# Editing an antibody against a Leptolinea ArsR-type protein

The starting design is an antibody Fv with no reliably predicted position on its target, an HTH ArsR-type domain-containing protein from Leptolinea.

Target: MQALADPTRLIILRLIRAMSMTNTDMAAYLGLARPTVSIHARILREAGLIRSWEEGRVTRHEIDPAAVHKLFRDLEKFLDLPSE

Starting design: VH: QVQLQESGPGLVKPSETLSLTCTVSGGSVSNNKVTWGWIRQPPGKGLEWIGSIFVPGSTQYNPSLKSRVTISVDTSKNQFSLKMNSMTAADTAVYYCAREDFIIDSPTRILIPTGFQYWGQGTLVTVSS VL: QSALTQPPSVSGAPGQRVAISCTGSSANIGFFNEVHWYQQLPRTAPKLLIYGNSNRPSGVPDRFSGSQSGTSASLVITGLQPEDEADYFCQSLDDNLRAHVFGTGTKVTVL

Folding the sequences together gives this model.
């Protein structure tokens, strides 16, 4: 949950989801330094929300949809929310 | 005011390579809040996304076509292009270039993809038998 | 083989309401998989009508509305007009195919 508490990381997830953006691409989109984007990506990866790999000299990311769905299912269960 | 215009040959022989160019006017191909896409429609059939490119250069391709598709950008000409190898009769279609925007909703700060809001007029590509 | 299924046709008289369904799966409708809708007049490029399930771009009349529930989406046209006779397509991102997918299309006929 802490990985999703930052507005920048939520935008990064959507950019990875929508376009499979690299850290360089996301830095350009966000107007951030590339190392700052790398820190956000690491936090998301350590939380299990994205998978990352190297293609040449760039790092690519992909959302783990099962991990995201599991997170939301676990939250619903923890909060005892009705299934509607 | 953004306008997209496809250009390229209307006729391609089987096994040859299709090369199409989309010229962007009223805006920059280097816009870093959008993606530039290619979408095709066989006559009388539905729409198929071919692929998209984000400047500075990341691409995403339909996995069913990925082995034979390349999308590229020429910023000096304000254009992006499609190459598709090994054309067959099944590839006969109207080919569209299009732009998808990504906006941030101010109240929620959620990123919202808008779908393809801008389209070229389309160009028919026929693969001769 | 289409990931998004629509009825082949719907019809209505002028002034009536028609609804077009778009049926998908958890891989392509819901959560991060917003649905967009397009109108395609004969021999023209598609025109975006609805994005992000329910948002209208500037210039689209408010008689067009979209909604999403579960793994399905719906486009509703109220006050049907003759110029609404066209093909309509839904579109989303499919997590399994890792591709933008378009629905099978629905022809709207104005009687």
């Amino acid at each position: 949950m802490q990985a999703l508490a930052d507005p920048t990381r939520l935008i990064i997830l959507r950019l990875i989801r929508a376009m499979s953006m690299t850290n360089t691409d996301m830095a350009a989109y966000l107007g951030l330094a590339r190392p700052t984007v790398s820190i956000h990506a690491r936090i998301l990866r350590e939380a299990g929300l994205i998978r990352s790999w190297e293609e040449g000299r760039v790092t690519r990311h992909e959302i783990d949809p099962a991990a995201v769905h599991k997170l939301f299912r676990d939250l619903e269960k923890f909060l005892d929310l009705p299934s509607e | 005011q953004v306008q997209l215009q496809e250009s390229g040959p209307g006729l391609v022989k089987p096994s040859e390579t299709l090369s199409l160019t989309c010229t962007v006017s009223g805006g920059s191909v280097s816009n870093n809040k959008v993606t530039w896409g290619w979408i095709r429609q066989p006559p009388g059939k539905g729409l198929e996304w071919i692929g998209s490119i984000f400047v500075p250069g990341s691409t995403q391709y339909n996995p069913s076509l990925k082995s034979r598709v390349t999308i590229s950008v020429d910023t000096s000409k304000n254009q992006f292009s499609l190459k598709m190898n090994s054309m067959t009769a099944a590839d006969t279609a109207v080919y569209y270039c299009a732009r998808e925007d990504f906006i941030i909703d101010s109240p929620t700060r959620i990123l919202i993809p808008t779908g393809f809001q801008y389209w070229g007029q389309g160009t028919l590509v026929t693969v001769s038998s | 083989q289409s990931a998004l299924t629509q009825p082949p046709s719907v019809s209505g008289a002028p002034g009536q309401r028609v609804a077009i369904s778009c049926t998908g799966s958890s891989a392509n409708i819901g959560f991060f998989n917003e649905v967009h809708w397009y109108q395609q007049l004969p021999r023209t490029a598609p025109k975006l009508l609805i994005y992000g399930n329910s948002n209208r771009p500037s210039g689209v009349p408010d008689r067009f509305s979209g909604s999403q529930s579960g793994t399905s989406a719906s486009l509703v046209i109220t006050g049907l007009q003759p110029e609404d006779e066209a093909d309509y397509f839904c579109q989303s991102l499919d997590d399994n195919l890792r591709a933008h997918v378009f629905g099978t299309g629905t022809k709207v006929t104005v009687l």

All structures and binding outcomes here are computed, with no experiment behind them. Residues are numbered sequentially along each chain, and the baseline is the best design so far.

## Step 1

Problem: Rate heavy-chain Ile103 to Leu for predicted binding: helps, hurts, or neutral?

Solution: Neutral, so the baseline stays. This CDR-H3 edit only moves a hydrophobic branch, and neither version docks convincingly.

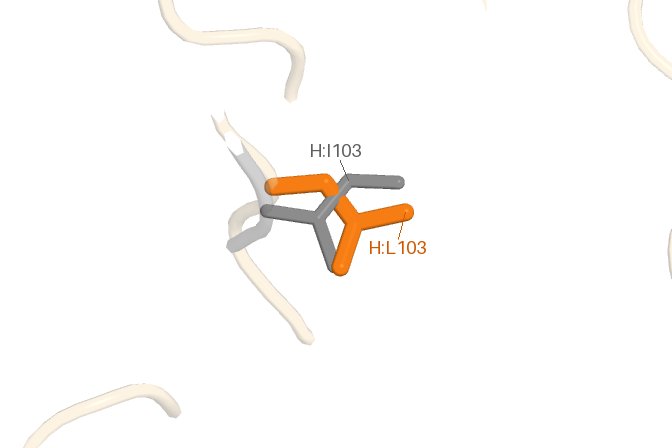
Heavy-chain Ile103 to Leu, with the old side chain gray and the new orange; target residues, blue in close-ups, are too distant to appear. The close-ups each come from a single predicted structure, whose polar contacts are dashed; a bond that most other predictions lack is treated as absent in the text.

## Step 2

Problem: Do heavy-chain Asn32 to Ile and light-chain Asp95 to Ser do anything to predicted binding?

Solution: Yes, they weaken it, and both are dropped. A polar amide and a negative charge disappear, but without a dependable pose, contacts cannot explain the loss.

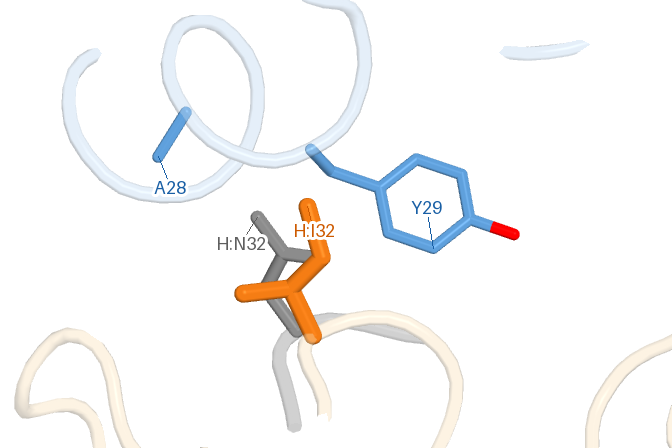
Heavy-chain Asn32 to Ile, with target Ala28 and Tyr29.

## Step 3

Problem: Is heavy-chain Pro56 to Asn a predicted gain-of-affinity substitution?

Solution: Yes, modelled affinity improves greatly, making this the baseline. The antibody now has a well-defined pose, with Asn56 in CDR-H2 hydrogen-bonding to target Asp25 and the backbone of target Ser20. Proline cannot donate hydrogen bonds, so the amide probably supplies a missing anchor; a freer backbone may also help.

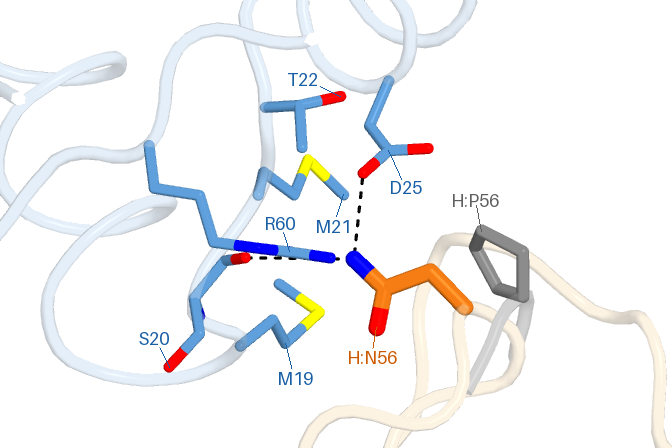
Heavy-chain Pro56 to Asn near target Ser20 and Asp25, with the old binder overlaid on the new pose.

## Step 4

Problem: Do heavy-chain Phe54 to Gly, light-chain Asn33 to Thr and light-chain Asp95 to Tyr make a poorer predicted binder than the baseline?

Solution: Yes, far poorer, and none is kept. The pose becomes uncertain. Phe54 loses the ring that lies against target Met19, Met21 and Asp25, while Asp95 loses the charge that pairs with target Arg17. Either loss could matter; Asn33 has only marginal contacts to give up.

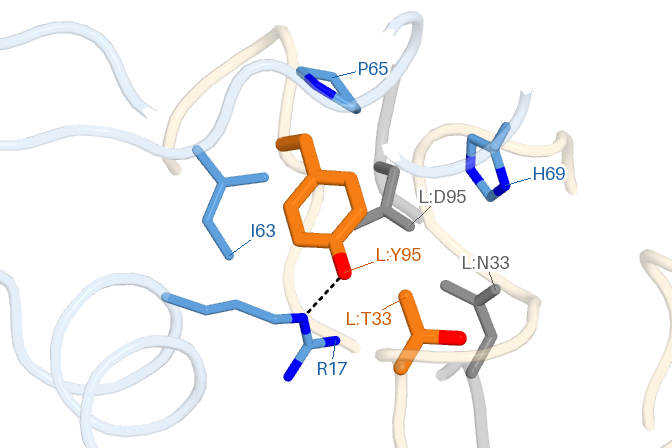
Light-chain Asp95 to Tyr and Asn33 to Thr, with target Arg17, Pro65 and His69.

## Step 5

Problem: Rate light-chain Phe31 to Trp for predicted binding: helps, hurts, or neutral?

Solution: Neutral, and the baseline stands. Either ring at this CDR-L1 position rests against target Phe72. Tryptophan adds a hydrogen bond to target Glu76, with no evident benefit.

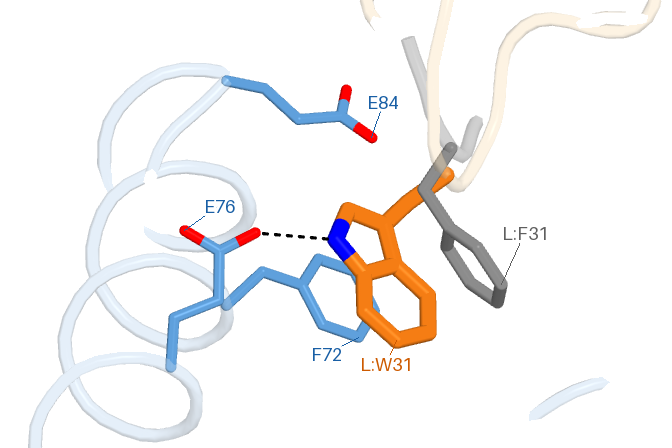
Light-chain Phe31 to Trp, with target Phe72 and Glu76.

## Step 6

Problem: Do light-chain Phe31 to Trp and Phe32 to Trp together affect predicted binding at all?

Solution: Yes, they strengthen it, and both enter the baseline. Trp31 stays against target Phe72. Trp32 retains contact with target Arg14, Arg17 and Val68, and trades Phe72 for Ile63. Since Trp31 alone is neutral, the gain likely comes from the broader ring at 32, perhaps aided by its neighbour.

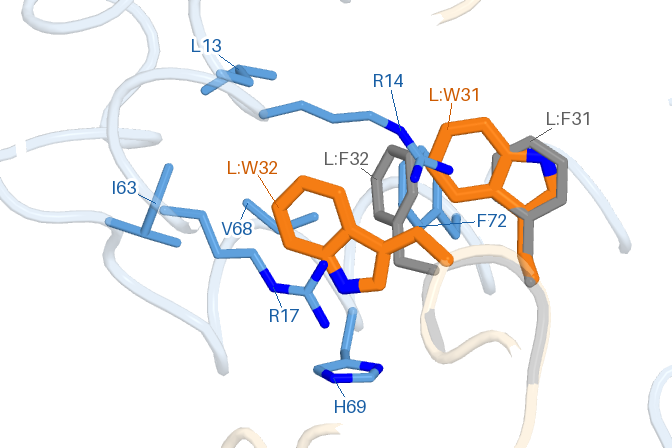
Light-chain Phe31 and Phe32 to Trp, with target Arg14, Arg17, Ile63, Val68 and Phe72.

## Step 7

Problem: Do heavy-chain Ile103 to Leu, heavy-chain Pro113 to Ile and light-chain Asn33 to Tyr bring a predicted affinity gain?

Solution: Yes, computed affinity improves, and all three carry forward. Their own contacts explain little: Leu103 grazes target Tyr29, Ile113 grazes target Arg14 and Ala18, and Tyr33 has no lasting partner. The benefit may be indirect, as new hydrogen bonds join heavy-chain Lys33 to target Tyr29 and heavy-chain Ser58 to target Asp25, although others to target Arg17 vanish.

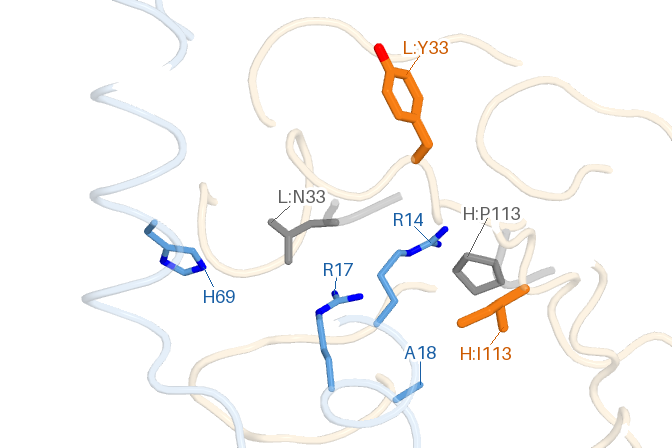
Heavy-chain Pro113 to Ile and light-chain Asn33 to Tyr, with target Arg14, Arg17, Ala18 and His69.

## Step 8

Problem: Is the heavy-chain Ile104 to Leu variant a poorer predicted binder than the baseline?

Solution: Yes, poorer, so Ile104 stays. Both isomers touch target Tyr29, but the hydrogen bonds gained in step 7 disappear. Isoleucine's branch near the backbone may hold CDR-H3 in a more suitable shape.

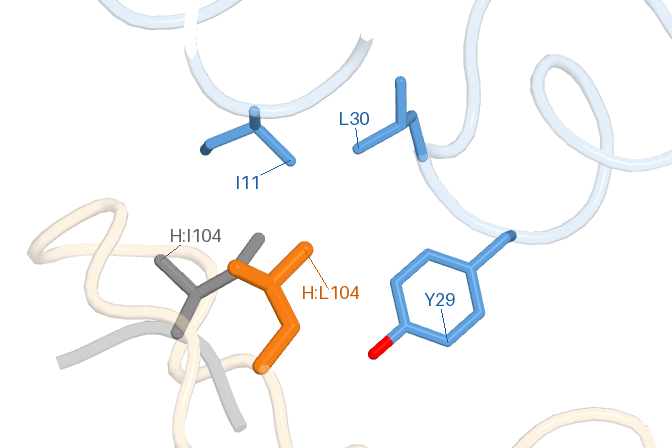
Heavy-chain Ile104 to Leu, with target Ile11, Tyr29 and Leu30.

## Step 9

Problem: Rate heavy-chain Arg109 to Ser with light-chain Leu93 to Tyr for predicted binding: helps, hurts, or neutral?

Solution: Hurts badly, and both are discarded. No reliable pose remains. In the baseline, Arg109 only skims the target, whereas Leu93 lies against target Arg17 and hydrogen-bonds to it through its own backbone. Tyrosine may crowd that spot, though the edits are not tested separately.

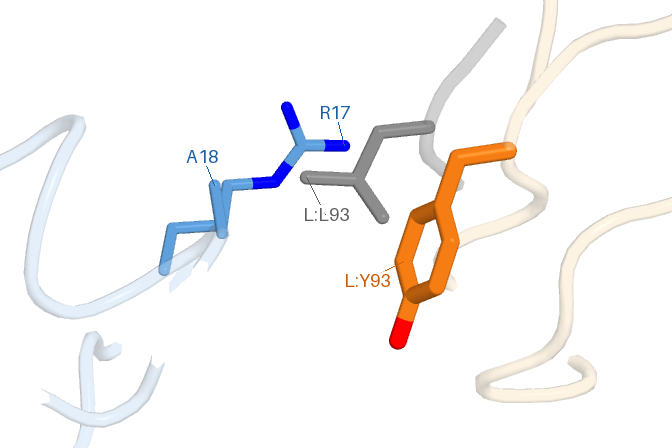
Light-chain Leu93 to Tyr, with target Arg17 and Ala18.

## Step 10

Problem: Do heavy-chain Ser58 to Asn and light-chain Tyr33 to Gln do anything to predicted binding?

Solution: Yes, they strengthen it, and both join the baseline. Ser58 hydrogen-bonds to target Asp25 and Arg60; the longer Asn58 keeps the Arg60 bond and exchanges the other for one to the backbone of target Ser20. Gln33 brushes target Arg17 and His69. A better fit to the target loop is plausible, but either edit could contribute.

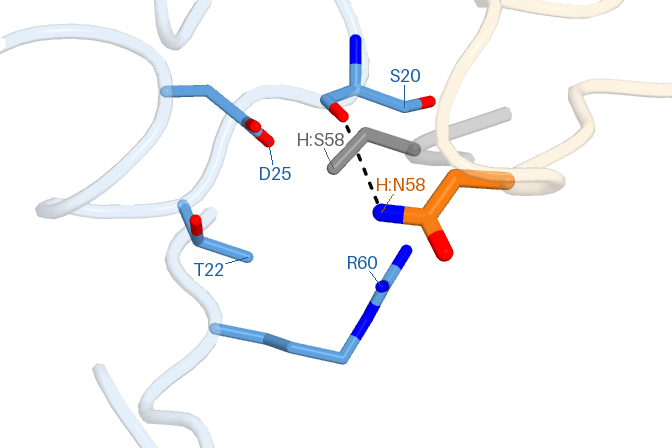
Heavy-chain Ser58 to Asn, with target Ser20, Asp25 and Arg60.

## Step 11

Problem: Is heavy-chain Phe102 to Pro with light-chain Trp32 to Tyr a predicted gain in affinity?

Solution: No, expected affinity falls sharply, and the baseline holds. Pro102 loses contact with target Ala18 and the hydrogen bond from its own backbone to target Tyr29. Tyr32 loses target Val68 and His69. Both replacements are smaller and probably cover the target's helices less well.

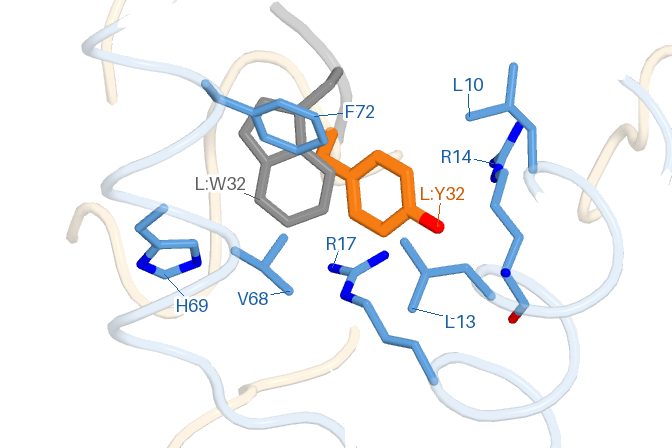
Light-chain Trp32 to Tyr, with target Arg17, Val68, His69 and Phe72.

## Step 12

Problem: Do heavy-chain Arg109 to Phe and light-chain Leu93 to Ser make a poorer predicted binder than the baseline?

Solution: Yes, much poorer, so neither stays. Phe109 settles against target Ile11, but Ser93 gives up leucine's snug contact with target Arg17 and Ala18, along with the hydrogen bond to Arg17. Serine may be too small, though the phenylalanine could share the blame.

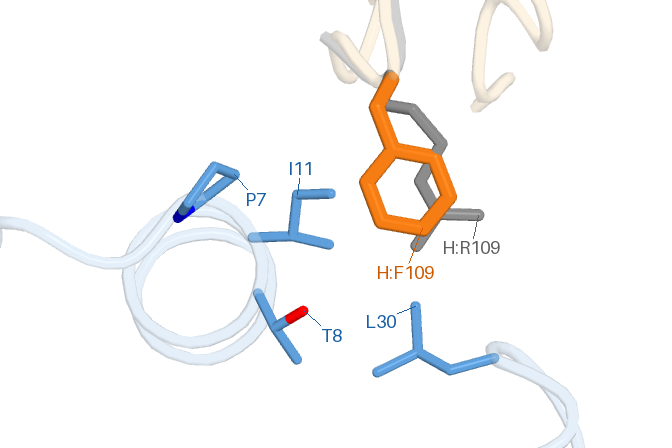
Heavy-chain Arg109 to Phe, with target Pro7, Thr8, Ile11 and Leu30.

## Step 13

Problem: Rate light-chain Asp95 to Arg for predicted binding: helps, hurts, or neutral?

Solution: Hurts greatly, so Asp95 remains. This CDR-L3 aspartate forms a salt bridge with target Arg17, hydrogen-bonds to target His69 and touches target Ile63 and Pro65. Arginine sustains none of these contacts, and the pose shifts, probably because like charges repel and the longer side chain fits poorly.

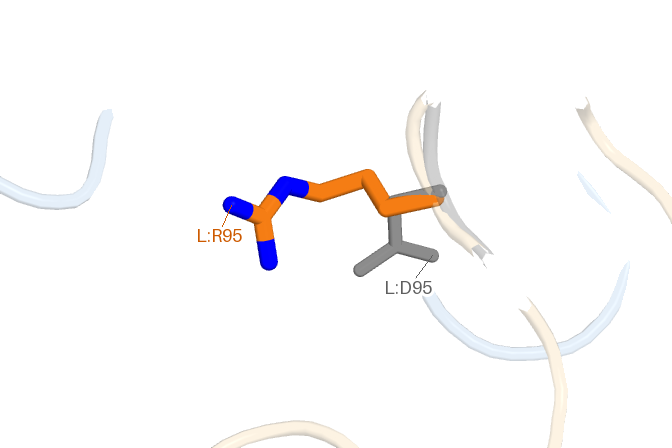
Light-chain Asp95 to Arg, with the old binder overlaid on the new pose and no target residue near enough to draw.

## Step 14

Problem: Do heavy-chain Phe102 to Tyr, heavy-chain Leu111 to Phe and light-chain Asp95 to Tyr affect predicted binding at all?

Solution: Yes, they weaken it severely, and all are dropped. Tyr102 preserves the old contacts, but the Phe111 backbone loses its hydrogen bond to target Arg14. Target Arg17 loses its salt bridges to both light-chain Asp95 and Glu34. Lost charge pairing is a likely contributor, consistent with step 13.

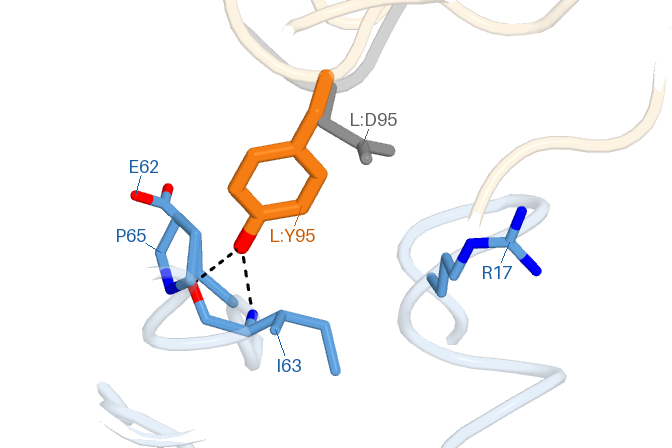
Light-chain Asp95 to Tyr near target Arg17, Ile63 and Pro65, with the old binder overlaid on the new pose.

## Step 15

Problem: Do heavy-chain Phe54 to Pro, heavy-chain Phe102 to Ile and light-chain Trp32 to Tyr raise predicted affinity?

Solution: No, they reduce it steeply, leaving the baseline unchanged. Pro54 no longer reaches target Met21 or Asp25, and Ile102 loses target Ala18. Tyr32 keeps its partners and adds a hydrogen bond to target His69, so suspicion falls on removing the rings around target Met19, although no edit is isolated.

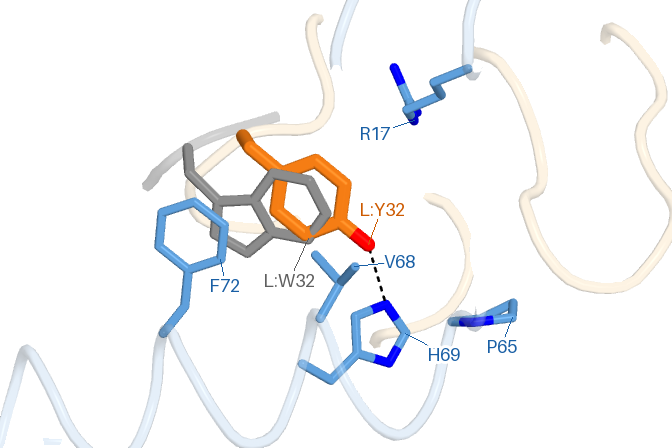
Light-chain Trp32 to Tyr, with target Arg17, Val68, His69 and Phe72.

## Step 16

Problem: Do heavy-chain Thr59 to Asn, heavy-chain Ile104 to Ser and light-chain Leu93 to Ile make a poorer predicted binder than the baseline?

Solution: Yes, far poorer, and none is kept. Position 59 stays peripheral and Ile93 reproduces leucine's contacts, while Ser104 loses target Ile11. That lost hydrophobic contact may matter, but it hardly explains so large a drop.

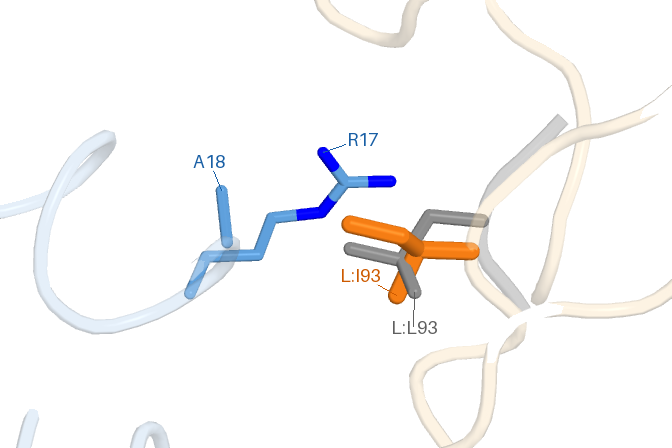
Light-chain Leu93 to Ile, with target Arg17 and Ala18.

## What this target wants

The best design comes from step 10 and is predicted to bind far better than the start. It carries heavy-chain Asn56, Asn58, Leu103 and Ile113, and light-chain Trp31, Trp32 and Gln33.

Final design: VH: QVQLQESGPGLVKPSETLSLTCTVSGGSVSNNKVTWGWIRQPPGKGLEWIGSIFVNGNTQYNPSLKSRVTISVDTSKNQFSLKMNSMTAADTAVYYCAREDFLIDSPTRILIITGFQYWGQGTLVTVSS VL: QSALTQPPSVSGAPGQRVAISCTGSSANIGWWQEVHWYQQLPRTAPKLLIYGNSNRPSGVPDRFSGSQSGTSASLVITGLQPEDEADYFCQSLDDNLRAHVFGTGTKVTVL

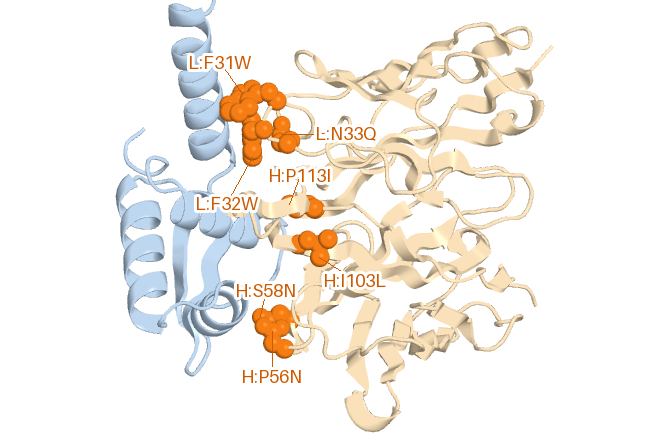
The final complex, with the target pale blue, the binder pale orange and side chains changed from the start as orange spheres.

The predictions favor hydrogen-bonding amides facing the target's Ser20 loop: heavy-chain Asn56 most clearly, and probably Asn58. They favor negative charge beside target Arg17, supplied by light-chain Asp95 and the unedited Glu34.

Around these polar anchors, they favor well-fitted hydrophobic side chains. Heavy-chain Phe54 and Phe102 meet target Met19, and heavy-chain Ile104 and Leu111 cover target Ile11. Light-chain Trp31 and Trp32 lie along the target helix bearing Phe72, and light-chain Leu93 sits against target Arg17 and Ala18.

Single edits argue against proline at heavy-chain 56, leucine at heavy-chain 104 and arginine at light-chain 95. Combined edits warn, less decisively, against neutralizing light-chain Asp95, shrinking the interface's aromatic side chains or replacing light-chain Leu93.